The target is the Bacteriophage T5 Orf172 DNA-binding domain-containing protein from Trichomonas vaginalis.

Target sequence: MISVAFHGTRAYLIDKSLIPIVLLWLDPVVGYNFITYGSFDTERCSEGLLYIVQKPKDFNTKRYKIGRTYNITQRYDSTVNRVKVVFVNNMRAAETELLEVFEKMYGAPTKGKETFEVDEIDKAIKLFDEVAEKYM

Starting nanobody, numbered sequentially along the chain: QVQLVESGGGLVQAGGSLRLSCAASGSTISGYTMGWYRQAPGKQRDFLAVIDSDGGTDYADSVKGRFTISRDNAKNTAYLQMNSLKVEDTAVYYCAAFKLGYTGIMYWGQGTQVTVSS

Structure prediction before any mutation:
């Protein structure tokens, strides 16, 4: 039994097997994420946006960037072409699958950028939609 | 259809300035993102700057602080103010208009030559 303080509030720790239940009482998102995915990483269960974008430096090229965000306008300014943006229920898992699928189809992305050389953007959008649908 | 005509290019000494203009016709630019690109002989076309319909801008690192993009929707014209010009800025400069979205429809001008002498 361990006692901890939360903003001046004292709490008692309980057996490890009950930690997920206590977390559900204190923060249902954290508790749900731990029970469902085995992780306290709330990004895995967070609702958010999955995207294909193209930055101005890459206009008129085959280079496209994919990723996830909970706020596309904060992540990318208005000069970025938002080729496809969809809402998903589990954006980190969705992004992980999307990156794997795109890497298989288009090869390894540009290091650190999640940027792919895409021959036909219409096909990439269909592939994107197939992955995203699993997480809607 | 948007037609774009660049002007204001020419010969300038290093350290000098030029202002390029991109006059649009056939449609208003108010709904378009306008951009400037350049291509030196034997090189690929390089991004320089864009300005969106709301006035948001982005610049390539190589020209940031030296070049300024602007637009005047009433005159249906975009501009590139180029200061502190270097010999390596010598290129053909292209104006572009983008309708952002799924298709990425874009129009290009024919280009204007800028030559920077030492």
């Amino acid at each position: 039994m361990i006692s901890v303080a939360f903003h001046g509030t004292r709490a008692y720790l309980i057996d490890k097997s009950l930690i997920p239940i206590v977390l559900l009482w204190l923060d249902p998102v954290v508790g749900y994420n731990f029970i469902t995915y085995g992780s306290f990483d709330t990004e895995r269960c967070s609702e958010g946006l999955l995207y294909i974008v193209q930055k101005p430096k890459d206009f008129n090229t085959k280079r496209y960037k994919i990723g996830r965000t909970y706020n596309i306008t904060q992540r990318y300014d208005s000069t970025v072409n938002r080729v496809k943006v969809v809402f998903v229920n589990n954006m980190r898992a969705a992004e992980t699958e999307l990156l794997e699928v795109f890497e298989k189809m288009y090869g390894a992305p540009t290091k650190g950028k999640e940027t792919f050389e895409v021959d036909e953007i219409d096909k990439a959008i269909k592939l994107f939609d197939e992955v995203a649908e699993k997480y809607m | 259809q948007v037609q774009l005509v660049e002007s204001g290019g020419g010969l300038v000494q290093a350290g000098g300035s030029l202002r390029l203009s991109c006059a649009a016709s056939g449609s208003t630019i108010s709904g378009y993102t306008m951009g400037w690109y350049r291509q030196a002989p034997g090189k690929q076309r390089d991004f320089l700057a864009v300005i969106d319909s709301d006035g948001g801008t982005d610049y390539a690192d190589s020209v940031k602080g030296r070049f300024t993009i602007s637009r005047d929707n009433a005159k249906n014209t975009a501009y590139l103010q180029m200061n502190s010009l270097k010999v390596e800025d010598t290129a053909v400069y292209y104006c572009a208009a983008f309708k952002l979205g799924y298709t990425g429809i874009m129009y290009w001008g024919q280009g204007t030559q800028v030559t920077v002498s030492s």

All structures and binding outcomes here are computed predictions, and none has been measured.

## Round 1: Asp58→Gly

Is the nanobody with Asp58→Gly predicted to be a stronger binder, a weaker binder, or unchanged?

Result: A weaker binder. Asp58, in CDR2, rests against the target's Thr79. Glycine has no side chain to offer there, but the variant cannot be placed reliably, so the cause is uncertain. The starting sequence remains the working design.

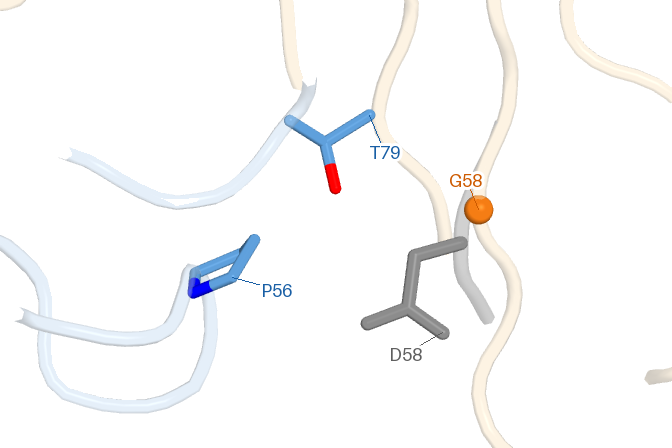
Asp58→Gly, with the old side chain in gray, the new residue in orange and the target's Pro56 and Thr79 in blue. Here and below, any dashes link polar atoms that lie close in one sampled model; the text follows the consensus of the predictions, so the two can differ.

## Round 2: Asp58→Asn

Which way does the predicted affinity move with Asp58→Asn?

Result: Sharply downward. Asparagine is neutral and about the size of the aspartate that meets the target's Thr79, yet no trustworthy binding arrangement emerges. The contacts cannot explain the drop, and the mutation is discarded.

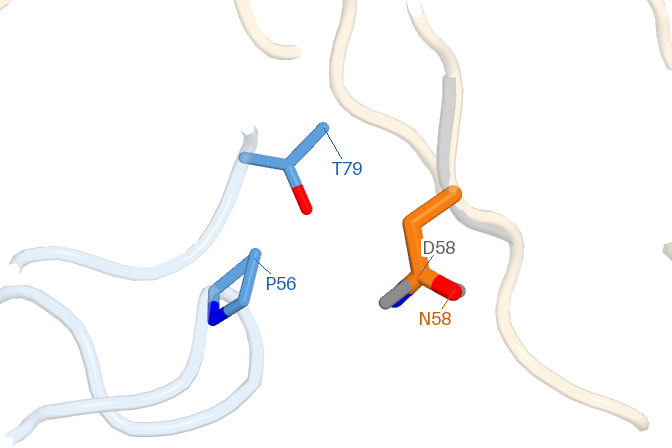
Asp58→Asn, overlaid on the earlier design's pose, near the target's Pro56 and Thr79.

## Round 3: Val50→Met/Gly101→Tyr

If Val50→Met/Gly101→Tyr goes into the binder, is the modelled complex more or less stable?

Result: Far less stable. Val50 in CDR2 sits against the target's Pro56 and Thr79, while the backbone of Gly101 in CDR3 hydrogen-bonds to the target's Asn81. Larger side chains may crowd these sites, but the variant's placement is uncertain and neither mutation can be blamed alone. Both are dropped.

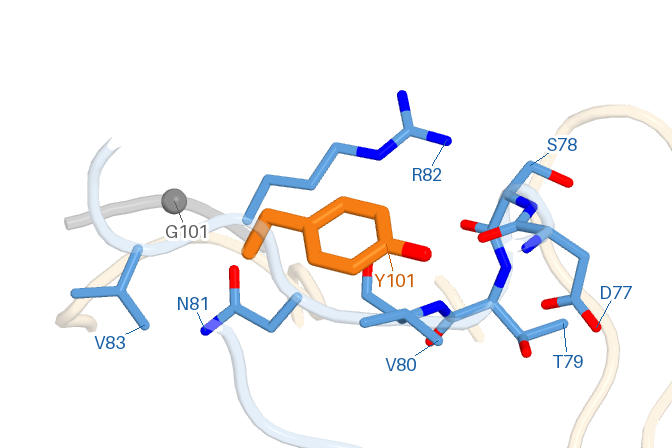
Gly101→Tyr, overlaid on the earlier design's pose, beside target residues Asp77 through Val83.

## Round 4: Met106→Ser

Should we expect Met106→Ser to improve, impair or maintain binding?

Result: It likely improves binding. Met106 in CDR3 leans on the target's Asn60, whereas serine hydrogen-bonds to it. A small hydroxyl plausibly suits that polar amide better than a long, greasy chain. Although the binder's Asp52 loses its packing against the target's Ser78, Ser106 joins the working design.

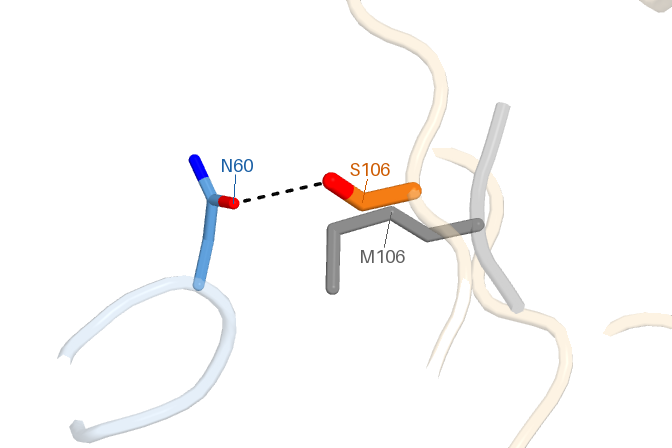
Met106→Ser beside the target's Asn60.

## Round 5: Gly56→Tyr/Phe98→Leu

Where does the prediction put Gly56→Tyr/Phe98→Leu: stronger binder, weaker binder, or no change?

Result: Weaker binder. Position 56 in CDR2 only grazes the target's Ser78 and Thr79, before and after. In CDR3, Leu98 still meets the target's Phe59, but the aromatic pairing is gone. That loss may outweigh two apparent gains, as the binder's Tyr102 reaches the target's Val83 and the binder's Asp58 escapes the like charge of the target's Asp77. The mutations are not tested separately, and neither is kept.

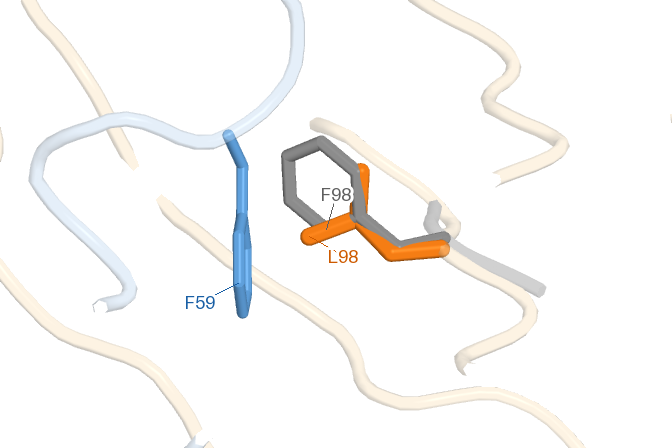
Phe98→Leu against the target's Phe59.

## Round 6: Asp52→Asn/Asp58→Ser

In which direction does Asp52→Asn/Asp58→Ser send the computed affinity?

Result: Upward. In CDR2, Asn52 keeps aspartate's hydrogen bond to the target's Ser78 and adds one to that residue's backbone. Ser58 preserves the contact with the target's Thr79 while removing a negative charge near the target's Asp77. Either the extra bond or the reduced repulsion could help, and both mutations enter the working design.

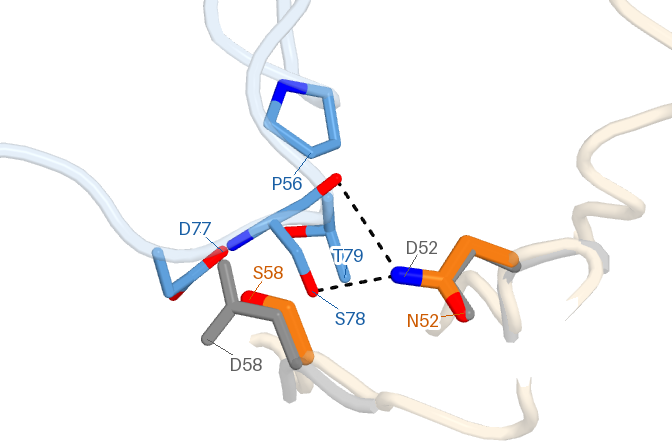
Asp52→Asn/Asp58→Ser with the target's Pro56, Asp77, Ser78 and Thr79.

## Round 7: Ile105→Lys

With Ile105→Lys, would the predicted complex be more or less stable?

Result: About equally stable. Neither side chain at this CDR3 position makes lasting contact with the target, which probably explains why a new charge matters so little. The working design keeps Ile105.

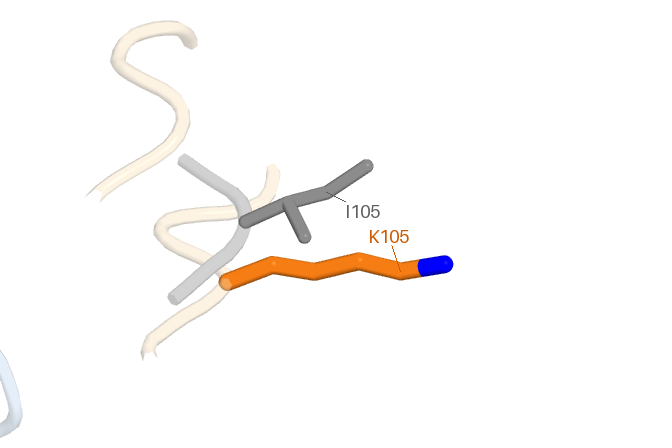
Ile105→Lys, with no target residue near enough to draw.

## Round 8: Ser106→Ile

What is your estimate for Ser106→Ile: is binding improved, impaired or maintained?

Result: Predicted to be impaired. Isoleucine touches the target's Asn60 but cannot replace serine's hydrogen bond to it, and the binder's Arg45 loses its bond to the backbone of the target's Phe59. Like methionine, it seems too nonpolar for this spot, so Ser106 stays.

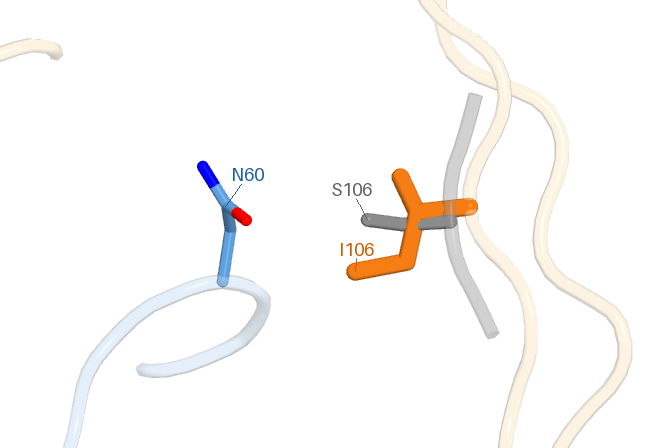
Ser106→Ile next to the target's Asn60.

## Round 9: Asn52→Ser

Does Asn52→Ser give a stronger modelled binder, a weaker one, or no change?

Result: Essentially no change. Serine hydrogen-bonds to the target's Ser78 and nestles against it, but lacks asparagine's bond to its backbone. A new hydrogen bond from the binder's Asp54 to the same residue may compensate. Asn52 is retained.

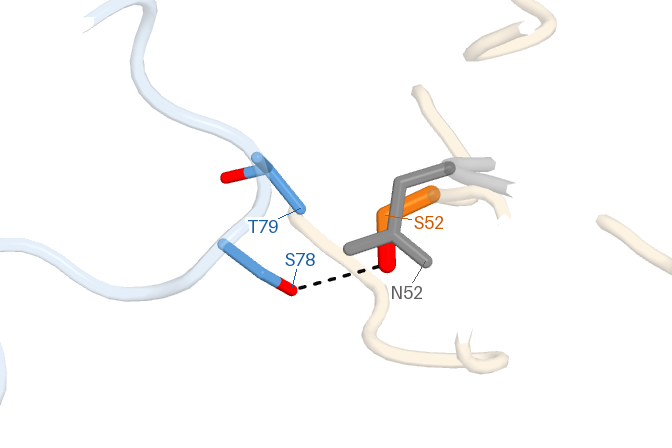
Asn52→Ser by the target's Ser78 and Thr79.

## Round 10: Leu100→Asn

Where does the predicted affinity go with Leu100→Asn?

Result: Downward. Leu100 in CDR3 lies against the target's Phe59 and Asn81, while asparagine leaves the first and only brushes the second. The aromatic ring appears to favor a hydrophobic neighbor, and Leu100 stays.

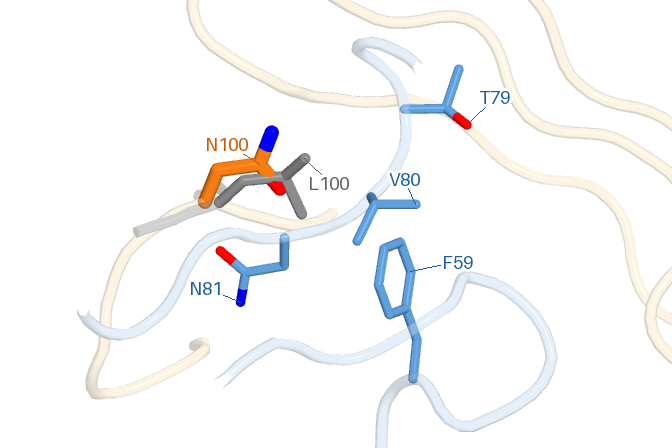
Leu100→Asn among the target's Phe59, Thr79, Val80 and Asn81.

## Round 11: Phe98→Gln

Would Phe98→Gln make the computed complex more or less stable?

Result: Less stable. Glutamine still contacts the target's Phe59, but the binder's Ser106 loses its hydrogen bond to the target's Asn60. Together with round 5, this suggests that an aromatic ring fits here in a way that mere contact does not replace. Phe98 remains.

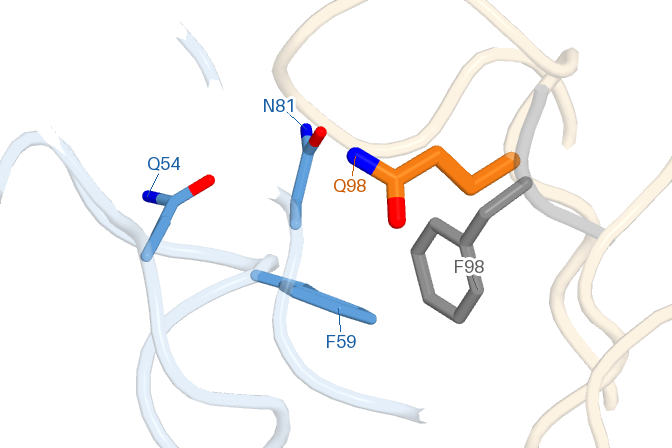
Phe98→Gln with the target's Gln54, Phe59 and Asn81.

## Round 12: Asp54→Arg/Tyr102→Gly

Is Asp54→Arg/Tyr102→Gly expected to improve, impair or maintain binding?

Result: It likely maintains binding. Asp54 in CDR2 only skims the target's Ser78, and arginine finds no regular partner. In CDR3, Gly102 gives up tyrosine's contact with the target's Ile125 and hardly reaches the target's Asn81 and Val83. The binder's Thr103 settles against the target's Ile121, perhaps offsetting the loss. Neither mutation is adopted.

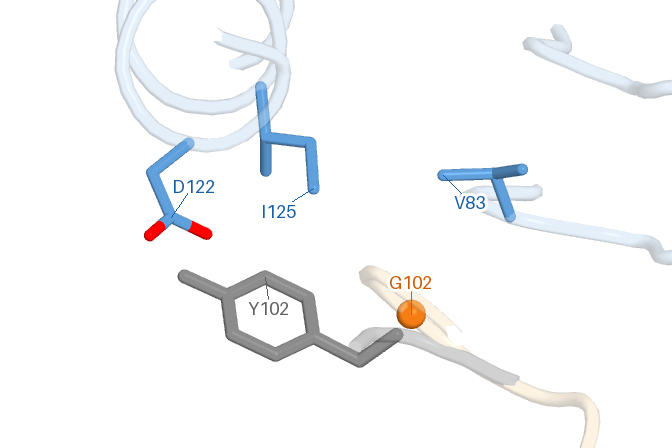
Tyr102→Gly near the target's Val83, Asp122 and Ile125.

## Round 13: Gly104→Leu

Stronger binder, weaker binder, or no change: which is predicted for Gly104→Leu?

Result: Stronger binder. Gly104 in CDR3 has no consistent contact, but leucine reaches the target's Phe59 and Asn81. It probably extends the hydrophobic patch formed by the binder's Phe98 and Leu100. Leu104 joins the working design.

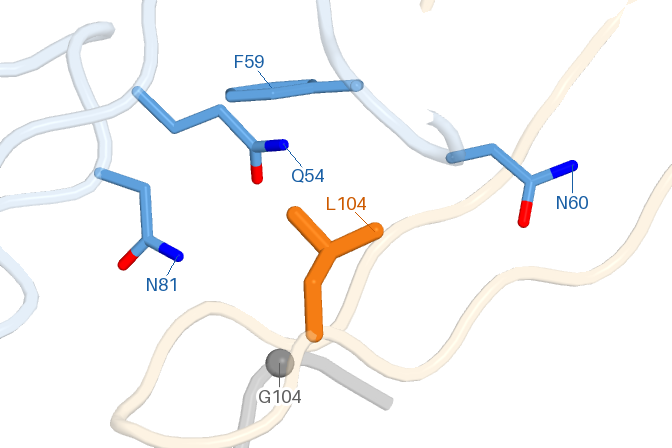
Gly104→Leu with the target's Gln54, Phe59, Asn60 and Asn81.

## Round 14: Leu100→Ile/Ser106→Lys

Which way does Leu100→Ile/Ser106→Lys shift the modelled affinity?

Result: Downward. Ile100 keeps leucine's contacts with the target's Phe59 and Asn81, while Lys106 bonds to the target's Phe59 backbone instead of its Asn60. The binder also gains hydrogen bonds from its Arg45 backbone to the target's Asn60, and from its Asn52 to the target's Ser78 backbone. Losing serine's bond or changing the branching at 100 may be costly, but the contacts do not settle it. Both mutations are dropped.

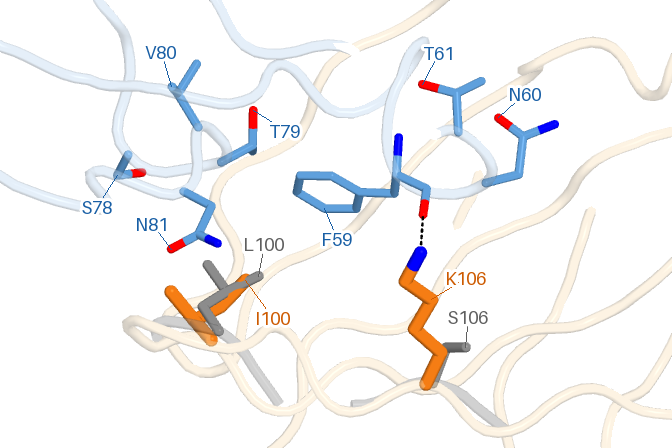
Leu100→Ile/Ser106→Lys with target residues Phe59 through Thr61 and Ser78 through Asn81.

## Round 15: Ser58→Asn

If the binder takes Ser58→Asn, do we expect a more or less stable complex?

Result: About equally stable. Asparagine keeps the contact with the target's Thr79 and adds a hydrogen bond to its Asp77, without clear benefit, so Ser58 stays. Asparagine here fares very badly in round 2, which suggests that its effect depends on the surrounding sequence.

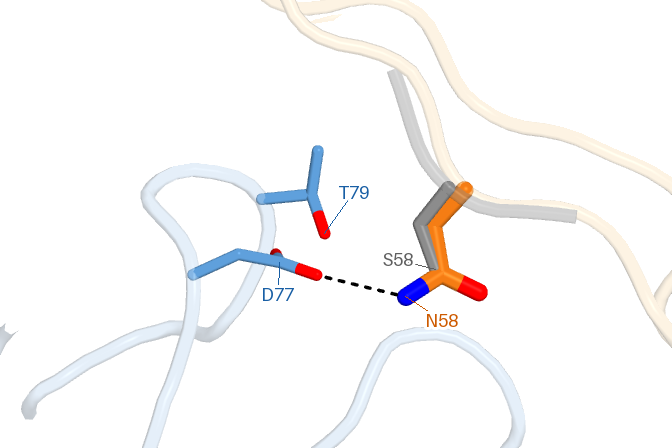
Ser58→Asn beside the target's Asp77 and Thr79.

## Round 16: Gly101→Leu

Does Gly101→Leu improve, impair or maintain predicted binding?

Result: It likely impairs it. The backbone hydrogen bond to the target's Asn81 survives, so the contacts offer no explanation. The loop may need glycine's small size or flexibility, which would also fit round 3. Gly101 is kept.

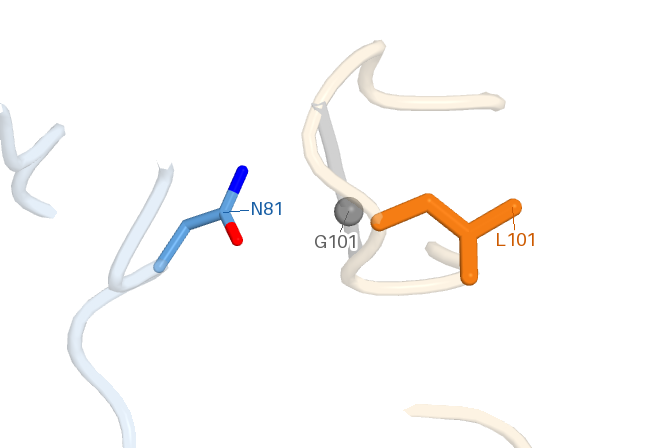
Gly101→Leu next to the target's Asn81.

## What the predictions favor

The best design carries Asp52→Asn/Asp58→Ser/Gly104→Leu/Met106→Ser. It is predicted to bind far better than the starting nanobody, and its interface is modelled with confidence.

Final sequence: QVQLVESGGGLVQAGGSLRLSCAASGSTISGYTMGWYRQAPGKQRDFLAVINSDGGTSYADSVKGRFTISRDNAKNTAYLQMNSLKVEDTAVYYCAAFKLGYTLISYWGQGTQVTVSS

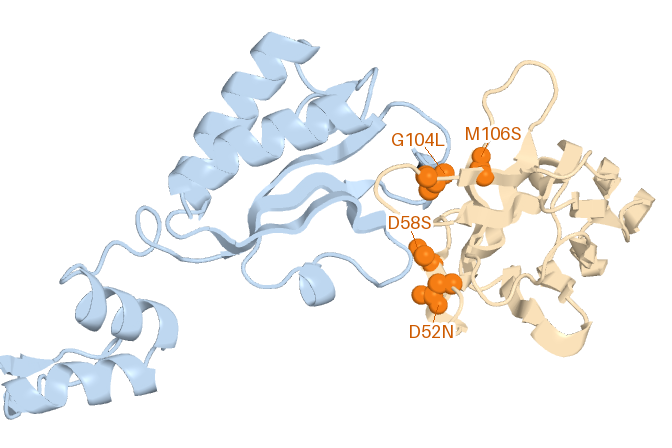
The final complex, with the target pale blue, the binder pale orange and the side chains that differ from the start as orange spheres.

Around the target's Phe59 and Asn81, the predictions favor a hydrophobic CDR3 patch of aromatic Phe98, Leu100 and Leu104, with Gly101 supplying a backbone hydrogen bond. The target's polar loop residues appear to suit compact, neutral, polar binder side chains: Ser106 facing Asn60, asparagine or serine at 52 facing Ser78, and Ser58 facing Thr79.

Several binder residues support this interface without being tested alone. Tyr37, Phe47 and Val50 gather around the target's Pro56, while Arg45 and Trp108 meet the target's Phe59 backbone and Asn60, respectively. Binder positions 54, 102 and 105 tolerate the substitutions tried.

In the binder, the predictions argue against bulk at 101, a polar residue at 100, loss of the ring at 98, larger nonpolar side chains at 106 and, more tentatively, a negative charge close to the target's Asp77.